Mutating a nanobody against a bacterial DUF5333 protein

The target is a bacterial DUF5333 domain-containing protein: MTKLFRSLTLIAVLGATPALALEPLNQEAHINESLVAGKVGDTIRKTCPSISAKMFVVLQKLNELEGYARGKGYAEADVKAFLKDPAEKARIKALAQDYLTKAGAVAGDPESYCKVGRDEIAKGTLAGSLLRSWK

The starting binder is a nanobody (VHH): EVQLVESGGGVVQPGGSLRLSCAASGFTIAKSIMYWYRQAAGIERELIASILRLGTIYYVDSVKGRFTISRDNSENTMYLQMNSLRAEDTGLYYCAAQQKVGGRNVVYWGQGTLVTVSS

The predicted pose of the binder on its target:
């Protein structure tokens, strides 16, 4: 009795394993780390006059990130809604500001953002890969 | 074969408007990154607007609020609505598309359409 049921149970258990449910978009590590890095870079280029964004690279990276999300199984509508959601954008902004503060950026001191930006470029971080320093 | 054909350029007074079109053939614009560039005499081409596959839009700060990028997937055509035109907007306007060819990203260019803003 147990041998026959073990074989059938094994098949039923395998058939029930489609429960690799996608984590919510705001908890997917690669997507969120990439968006935070993008916002870090955006904040630096807006604050530091000697640093600019490599916008062609930024747009290619964002398009690749959208493709990554689709390849993981997120629906196009869900990705679009996530990227436009004001609450999610605010959360990413807050994480980016926390990163910048820990890296030595000081509100009201543009040169502190320039130093962080040059350091990100020199370290070859994702945020740094989006930036070009003229000094 | 990939082909991009710009149209809609012309001469306009400051404060005027133009609508540029980019008709694409040989690929589906909805599945590509699409760009608008402009080139003033004696300088490098400047990326001014882009629309990504999922509809994410970028504008360079100098055109933000004045220019609107859009696409019509049923006509396989991208547009650039240019309002409040200024003398510094004068230049040759190109559309461009990114394609994967042999595993590499390749950018195809149109021939450009001339925009002249003068009194």
């Amino acid at each position: 009795m147990t041998k026959l049921f073990r074989s059938l149970t094994l098949i039923a258990v395998l058939g029930a394993t489609p429960a690799l449910a996608l984590e919510p978009l705001n908890q997917e590590a690669h997507i969120n780390e990439s968006l935070v890095a993008g916002k870090v870079g955006d904040t630096i280029r807006k604050t530091c006059p000697s640093i600019s964004a490599k916008m062609f690279v930024v747009l290619q990276k964002l398009n690749e990130l959208e493709g990554y999300a689709r390849g993981k199984g997120y629906a196009e509508a869900d990705v679009k809604a996530f990227l436009k959601d004001p609450a999610e954008k605010a959360r990413i902004k807050a994480l980016a500001q926390d990163y910048l503060t820990k890296a030595g950026a000081v509100a009201g001191d543009p040169e502190s953002y320039c130093k962080v930006g040059r350091d990100e470029i020199a370290k070859g971080t994702l945020a740094g890969s989006l930036l070009r320093s003229w000094k | 074969e990939v082909q991009l054909v710009e149209s809609g350029g012309g001469v306009v007074q400051p404060g005027g408007s133009l609508r540029l079109s980019c008709a694409a053939s040989g690929f589906t614009i909805a599945k590509s990154i699409m760009y608008w560039y402009r080139q003033a005499a004696g300088i490098e081409r400047e990326l001014i607007a882009s629309i990504l596959r999922l509809g994410t839009i970028y504008y360079v700060d100098s055109v933000k609020g004045r220019f609107t990028i859009s696409r019509d997937n049923s006509e396989n055509t991208m547009y650039l609505q240019m309002n409040s035109l200024r003398a510094e907007d004068t230049g040759l306007y190109y559309c461009a598309a990114q394609q994967k060819v042999g595993g590499r990203n390749v950018v195809y260019w149109g021939q450009g359409t001339l925009v002249t803003v003068s009194s």

The site is helical. At one end, target M55, F56 and L59 form a hydrophobic patch, covered by binder L47, Y35, L52, Y58 and V107. Further along it turns polar: binder Q98 hydrogen bonds to target Q60, binder I33 rests on target N63, and binder T56 hydrogen bonds to target E66. Binder L54 reaches toward target V79, and binder D61 forms a salt bridge with target R45.

Numbering is sequential along each chain, not by an antibody scheme. All structures and binding effects here are computed, and none has been measured. Each step mutates the best design so far, called the reference, and is compared with it.

We begin with I33S in CDR1, where the isoleucine lies against target N63. With this mutation, the binder is predicted to bind much less readily. No reliable pose emerges, so there are no new contacts to read, but serine is probably too small to replace the isoleucine's packing. The starting design remains the reference.

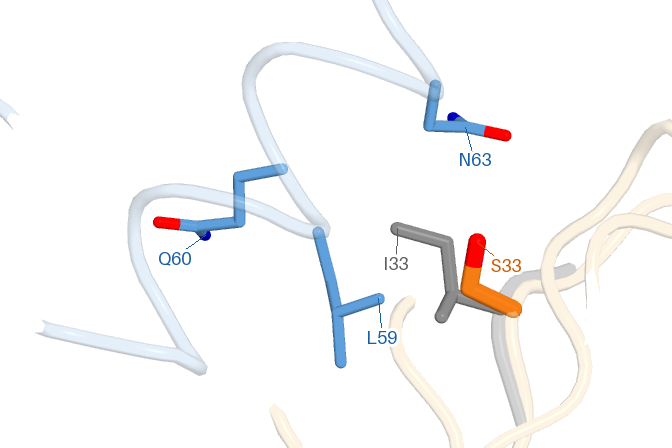
I33S laid onto the reference pose, with the old side chain in gray, the new one in orange, and target L59, Q60 and N63 in blue. Dashes in these pictures mark polar contacts in a single prediction; the description keeps to bonds found in a majority of the models.

Let's talk about L54H, in CDR2. The leucine sits among target E66, E76, V79 and K80. The mutation badly hurts predicted binding and leaves the binder's placement uncertain. Although most of those neighbors are charged, leucine likely uses their carbon stems and the valine as a greasy surface, which suits a polar ring poorly.

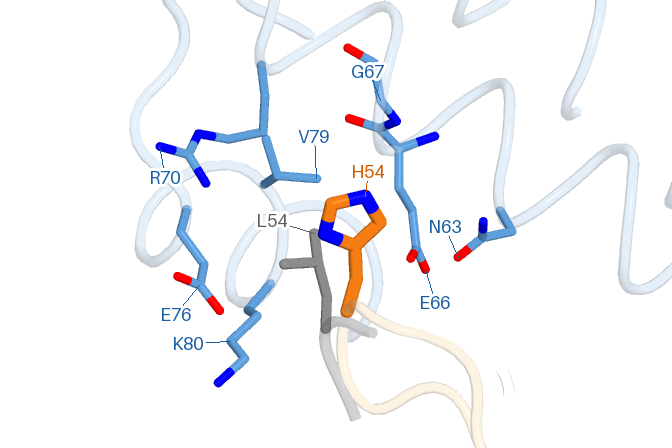
L54H laid onto the reference pose, near target E66, E76, V79 and K80.

S50V changes a CDR2 serine that only grazes target L59. In this variant, the modelled interaction is greatly weakened, with no dependable pose. A valine near a leucine sounds attractive, but its branched side chain may crowd the surrounding binder residues. The light original contact doesn't explain so large a loss.

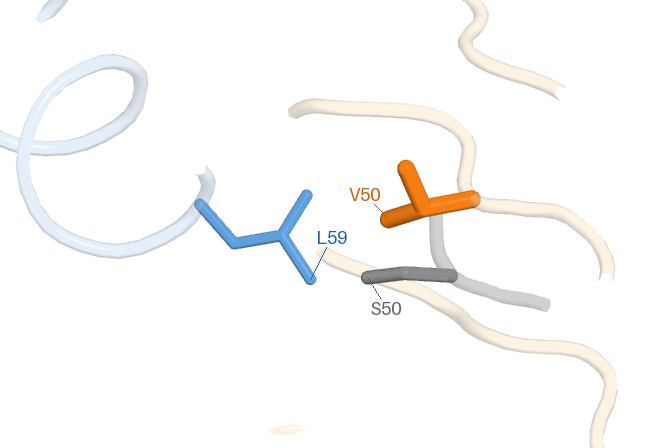
S50V beside target L59.

Y58W enlarges the CDR2 aromatic that lies on target M55 and L59. The binder is now expected to bind far more readily, and W58 goes into the reference. Tryptophan touches the same residues, probably covering them more fully with its broader ring. Elsewhere, the backbone of binder R53 gains a hydrogen bond to target N63, while the salt bridge from binder D61 to target R45 disappears, which suggests that it is dispensable.

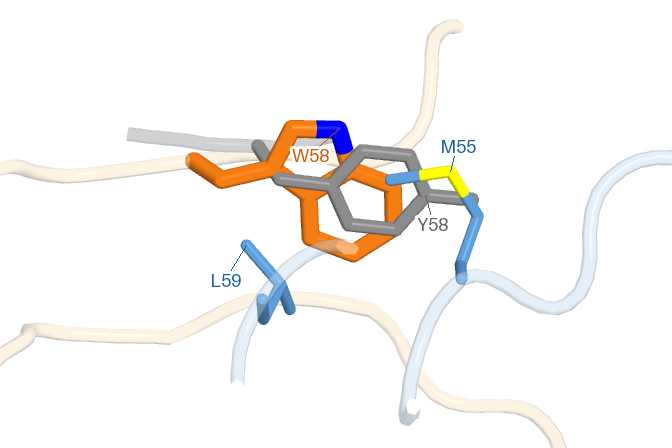
Y58W with target M55 and L59.

Now consider L54Y. In the current reference, the leucine contacts target E66, R70 and E76 and has a backbone hydrogen bond with target K80. Predicted binding suffers severely, and the variant has no trustworthy pose. A long, flat tyrosine may not fit the space that leucine occupies.

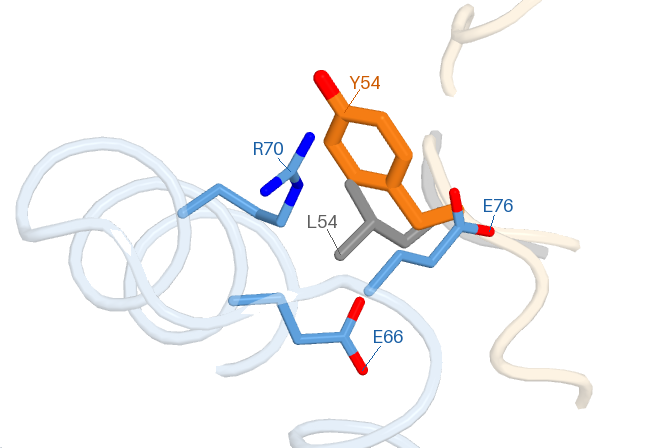
L54Y superimposed on the reference pose, with target E66, R70 and E76.

I33W puts a much larger side chain where isoleucine meets target N63. In this variant, the computed interaction is much weaker, and no convincing complex forms. Since serine also does poorly, the position seems to need a particular size and shape, which hydrophobic bulk alone doesn't supply.

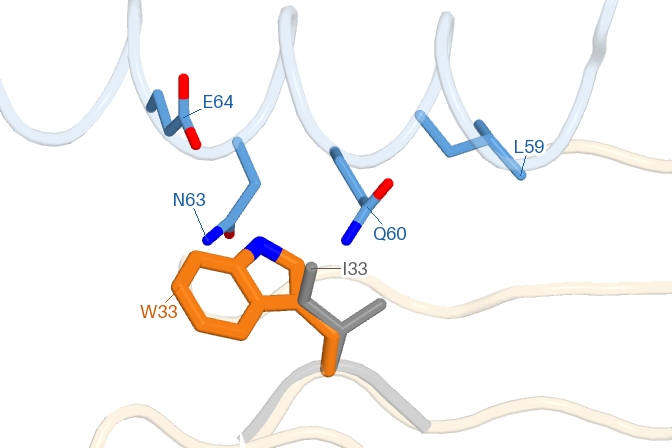
I33W laid onto the reference pose, near target L59, Q60, N63 and E64.

T56A removes the hydroxyl from the CDR2 threonine that hydrogen bonds to target E66. The binder is predicted to bind far less readily, and its pose becomes unclear. The likely cost is leaving the glutamate's carboxylate at the interface without that hydrogen bond donor.

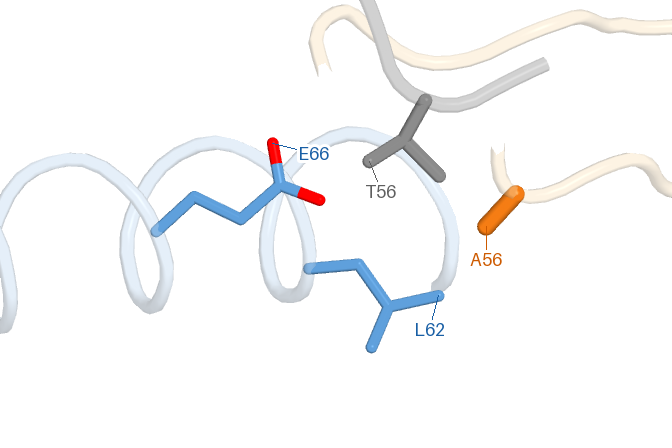
T56A with target L62 and E66.

Take I57K next. This CDR2 isoleucine makes no consistent contact with the target. The mutation leaves predicted binding about the same, so the reference keeps I57. Lysine finds no lasting partner either, presumably because this side chain points away from the site.

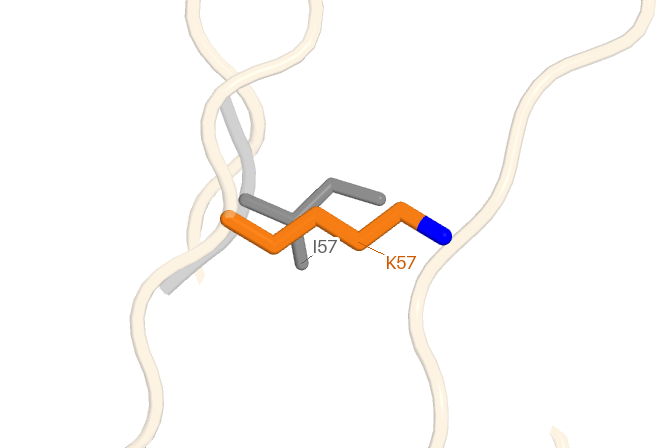
I57K, with no target residue close enough to draw.

T56S keeps the hydroxyl but drops the methyl of the threonine bonded to target E66. In this variant, the modelled interaction is weakened. Serine still makes the hydrogen bond, which may be why the loss is milder than with alanine. Threonine's methyl probably adds packing or holds the hydroxyl in a useful orientation.

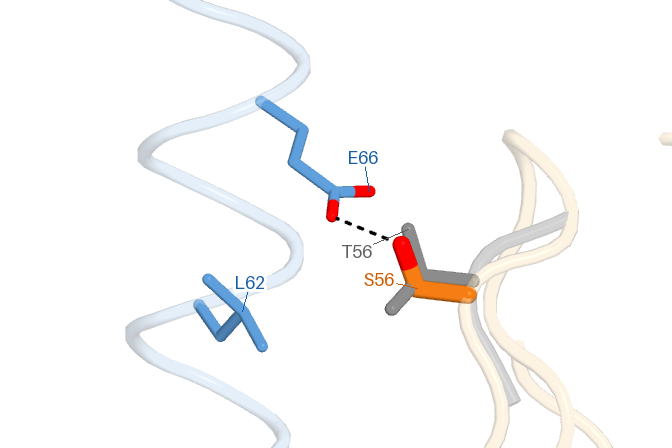
T56S with target L62 and E66.

V107I adds a carbon to a CDR3 valine that, in this reference, only brushes target F56. The binder is expected to bind more readily, and I107 is carried forward alongside W58. Isoleucine sits properly against the phenyl ring, apparently closing a small gap. Other packing appears too: binder I33 reaches target L59, and binder L52 and R53 meet target E66.

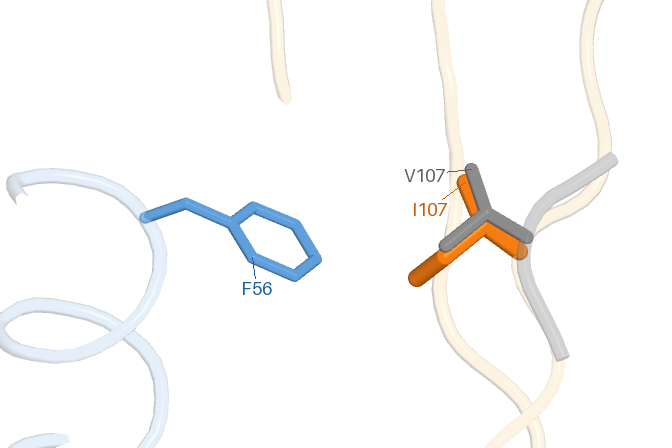
V107I beside target F56.

Let's return to L54H, now with W58 and I107 present. Here the leucine touches target E66, R70, E76 and V79, and has a backbone hydrogen bond with that same E66. The mutation sharply reduces predicted binding, again without a settled pose. Improvements elsewhere don't seem to make up for losing the leucine's fit.

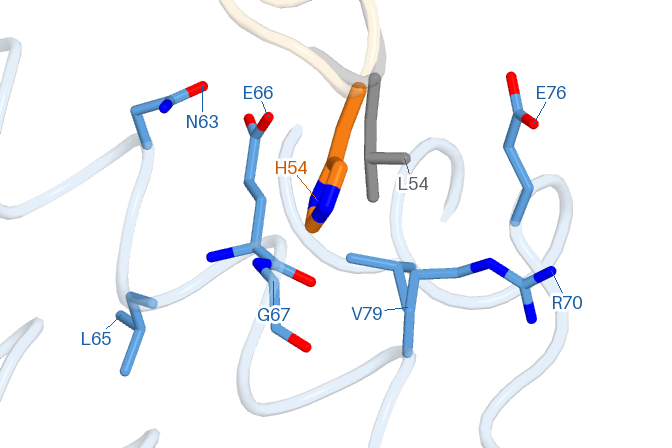
L54H laid onto the reference pose, among target E66, R70, E76 and V79.

S32D places a carboxylate in CDR1, at a serine with no regular target contact. In this variant, the computed interaction is strengthened, and D32 joins the reference. The aspartate hydrogen bonds to target N63, whose amide is a natural donor for it. Binder R53 gains a further hydrogen bond to that asparagine, and binder Y35 bonds to target Q60, so the benefit may come from organizing a wider polar network.

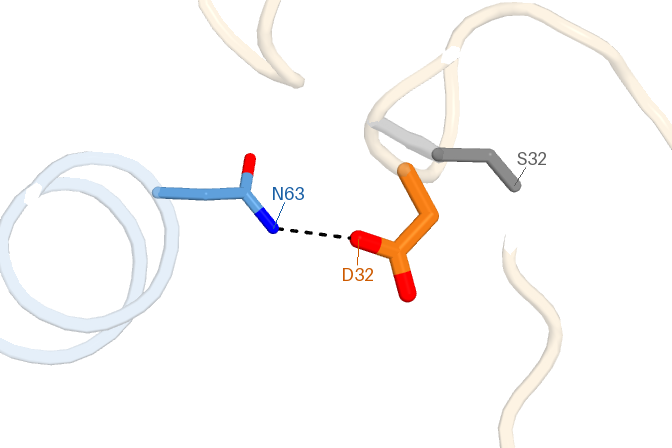
S32D beside target N63.

T56P puts proline in place of the threonine that hydrogen bonds to target E66. The binder is predicted to bind much less readily and cannot be placed with confidence. Like alanine, proline has no hydroxyl to offer, and its ring may also distort CDR2.

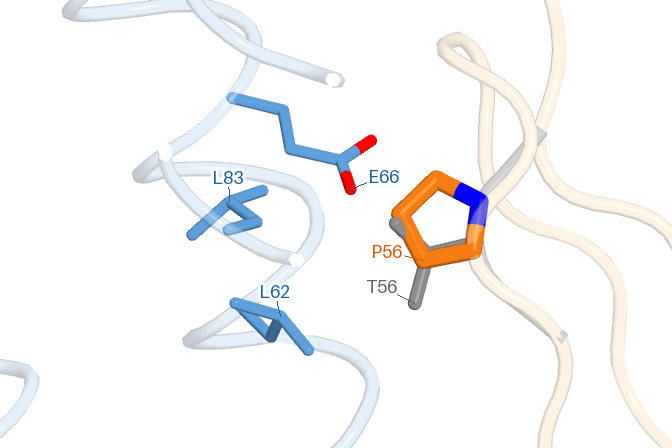
T56P superimposed on the reference pose, with target L62, E66 and L83.

Now for Y35P. This CDR1 tyrosine leans on target F56 and hydrogen bonds to target Q60. The mutation hurts predicted binding. Proline hardly reaches the phenylalanine and makes no bond to the glutamine, while binder D32 and R53 both lose hydrogen bonding to target N63. That suggests the tyrosine helps position its neighbors, though proline's effect on the backbone could also be responsible.

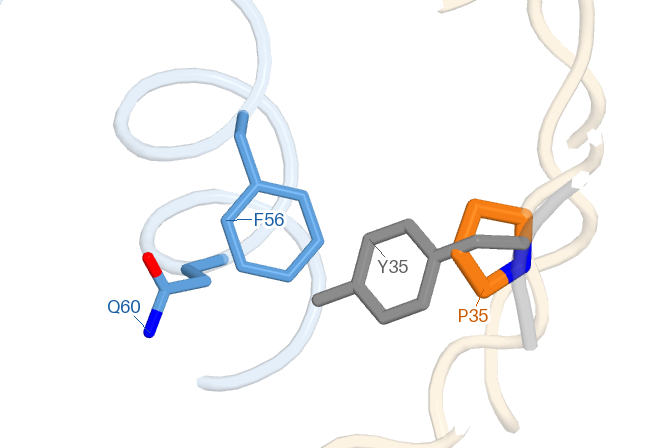
Y35P with target F56 and Q60.

L54V shortens the leucine nestled among target E66, R70, E76 and V79. In this variant, the modelled interaction is greatly weakened, and no clear pose results. Valine is also aliphatic, so hydrophobicity appears insufficient. Together with histidine and tyrosine, it points to a need for leucine's reach and shape.

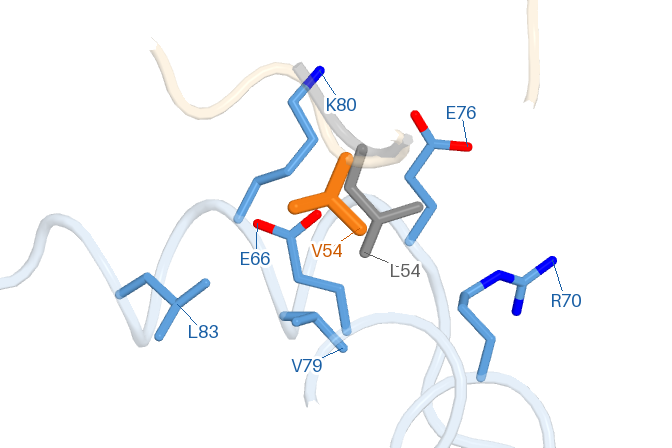
L54V laid onto the reference pose, near target E66, R70, E76 and V79.

Q98Y replaces the CDR3 glutamine that hydrogen bonds to target Q60. The binder is expected to bind far less readily, with its placement unresolved. Target F56 is nearby as a possible aromatic partner, but a bulky, rigid tyrosine probably can't reproduce the geometry of the paired glutamines.

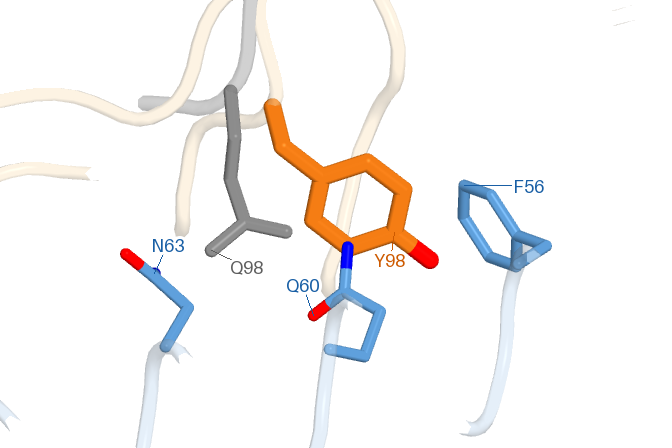
Q98Y superimposed on the reference pose, with target F56, Q60 and N63.

Let's look at D32G, which removes the side chain of the aspartate bonded to target N63. It does heavy damage to predicted binding, so D32 stays. Glycine has no persistent target contact, binder Y35 loses its bond to target Q60, and binder R53 loses hydrogen bonds to target N63, including that residue's backbone. New packing of binder S50 on target L59 and binder Q98 on target Q60 doesn't compensate. The aspartate likely supports the polar network, and glycine may additionally loosen CDR1.

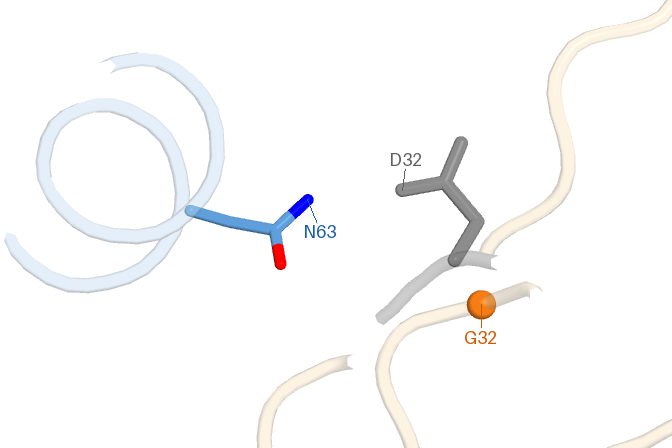
D32G beside target N63.

The best design carries S32D, Y58W and V107I: EVQLVESGGGVVQPGGSLRLSCAASGFTIAKDIMYWYRQAAGIERELIASILRLGTIWYVDSVKGRFTISRDNSENTMYLQMNSLRAEDTGLYYCAAQQKVGGRNVIYWGQGTLVTVSS

It is predicted to bind far better than the starting nanobody, and its interface is modelled with confidence.

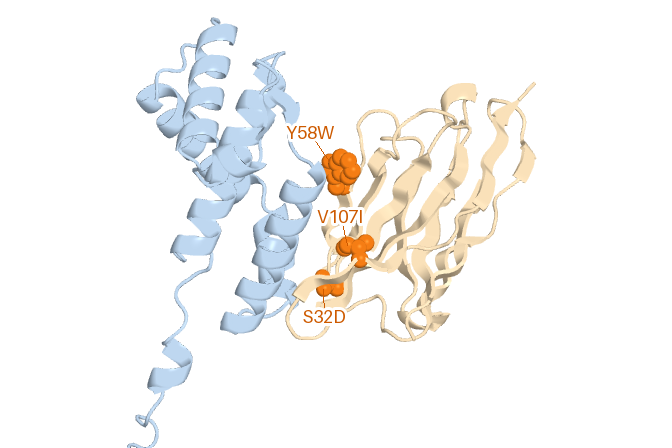
The final complex, with the target in pale blue, the binder in pale orange, and side chains that differ from the start as orange spheres.

So what does this target want? The predictions favor generous coverage of its hydrophobic patch: tryptophan at binder position 58 over target M55 and L59, and isoleucine at 107 against target F56. They also favor tyrosine at binder position 35, spanning target F56 and Q60. Binder L47, L52 and R53 contribute contacts as well, but no mutation tests them.

Along the polar stretch, the predictions favor well-matched hydrogen bond partners: binder D32 for target N63, binder Q98 for target Q60, and binder T56 for target E66, where even serine falls short. They also favor medium-sized aliphatic side chains at binder positions 33 and 54, isoleucine and leucine respectively.

The changes to avoid, by these predictions, are shrinking those aliphatic residues or swapping them for rings, adding bulk with valine at binder position 50 or tyrosine at 98, and giving up a hydrogen bonding side chain at 32, 35 or 56. Extra size is favored where it extends an existing hydrophobic contact with a similar kind of side chain.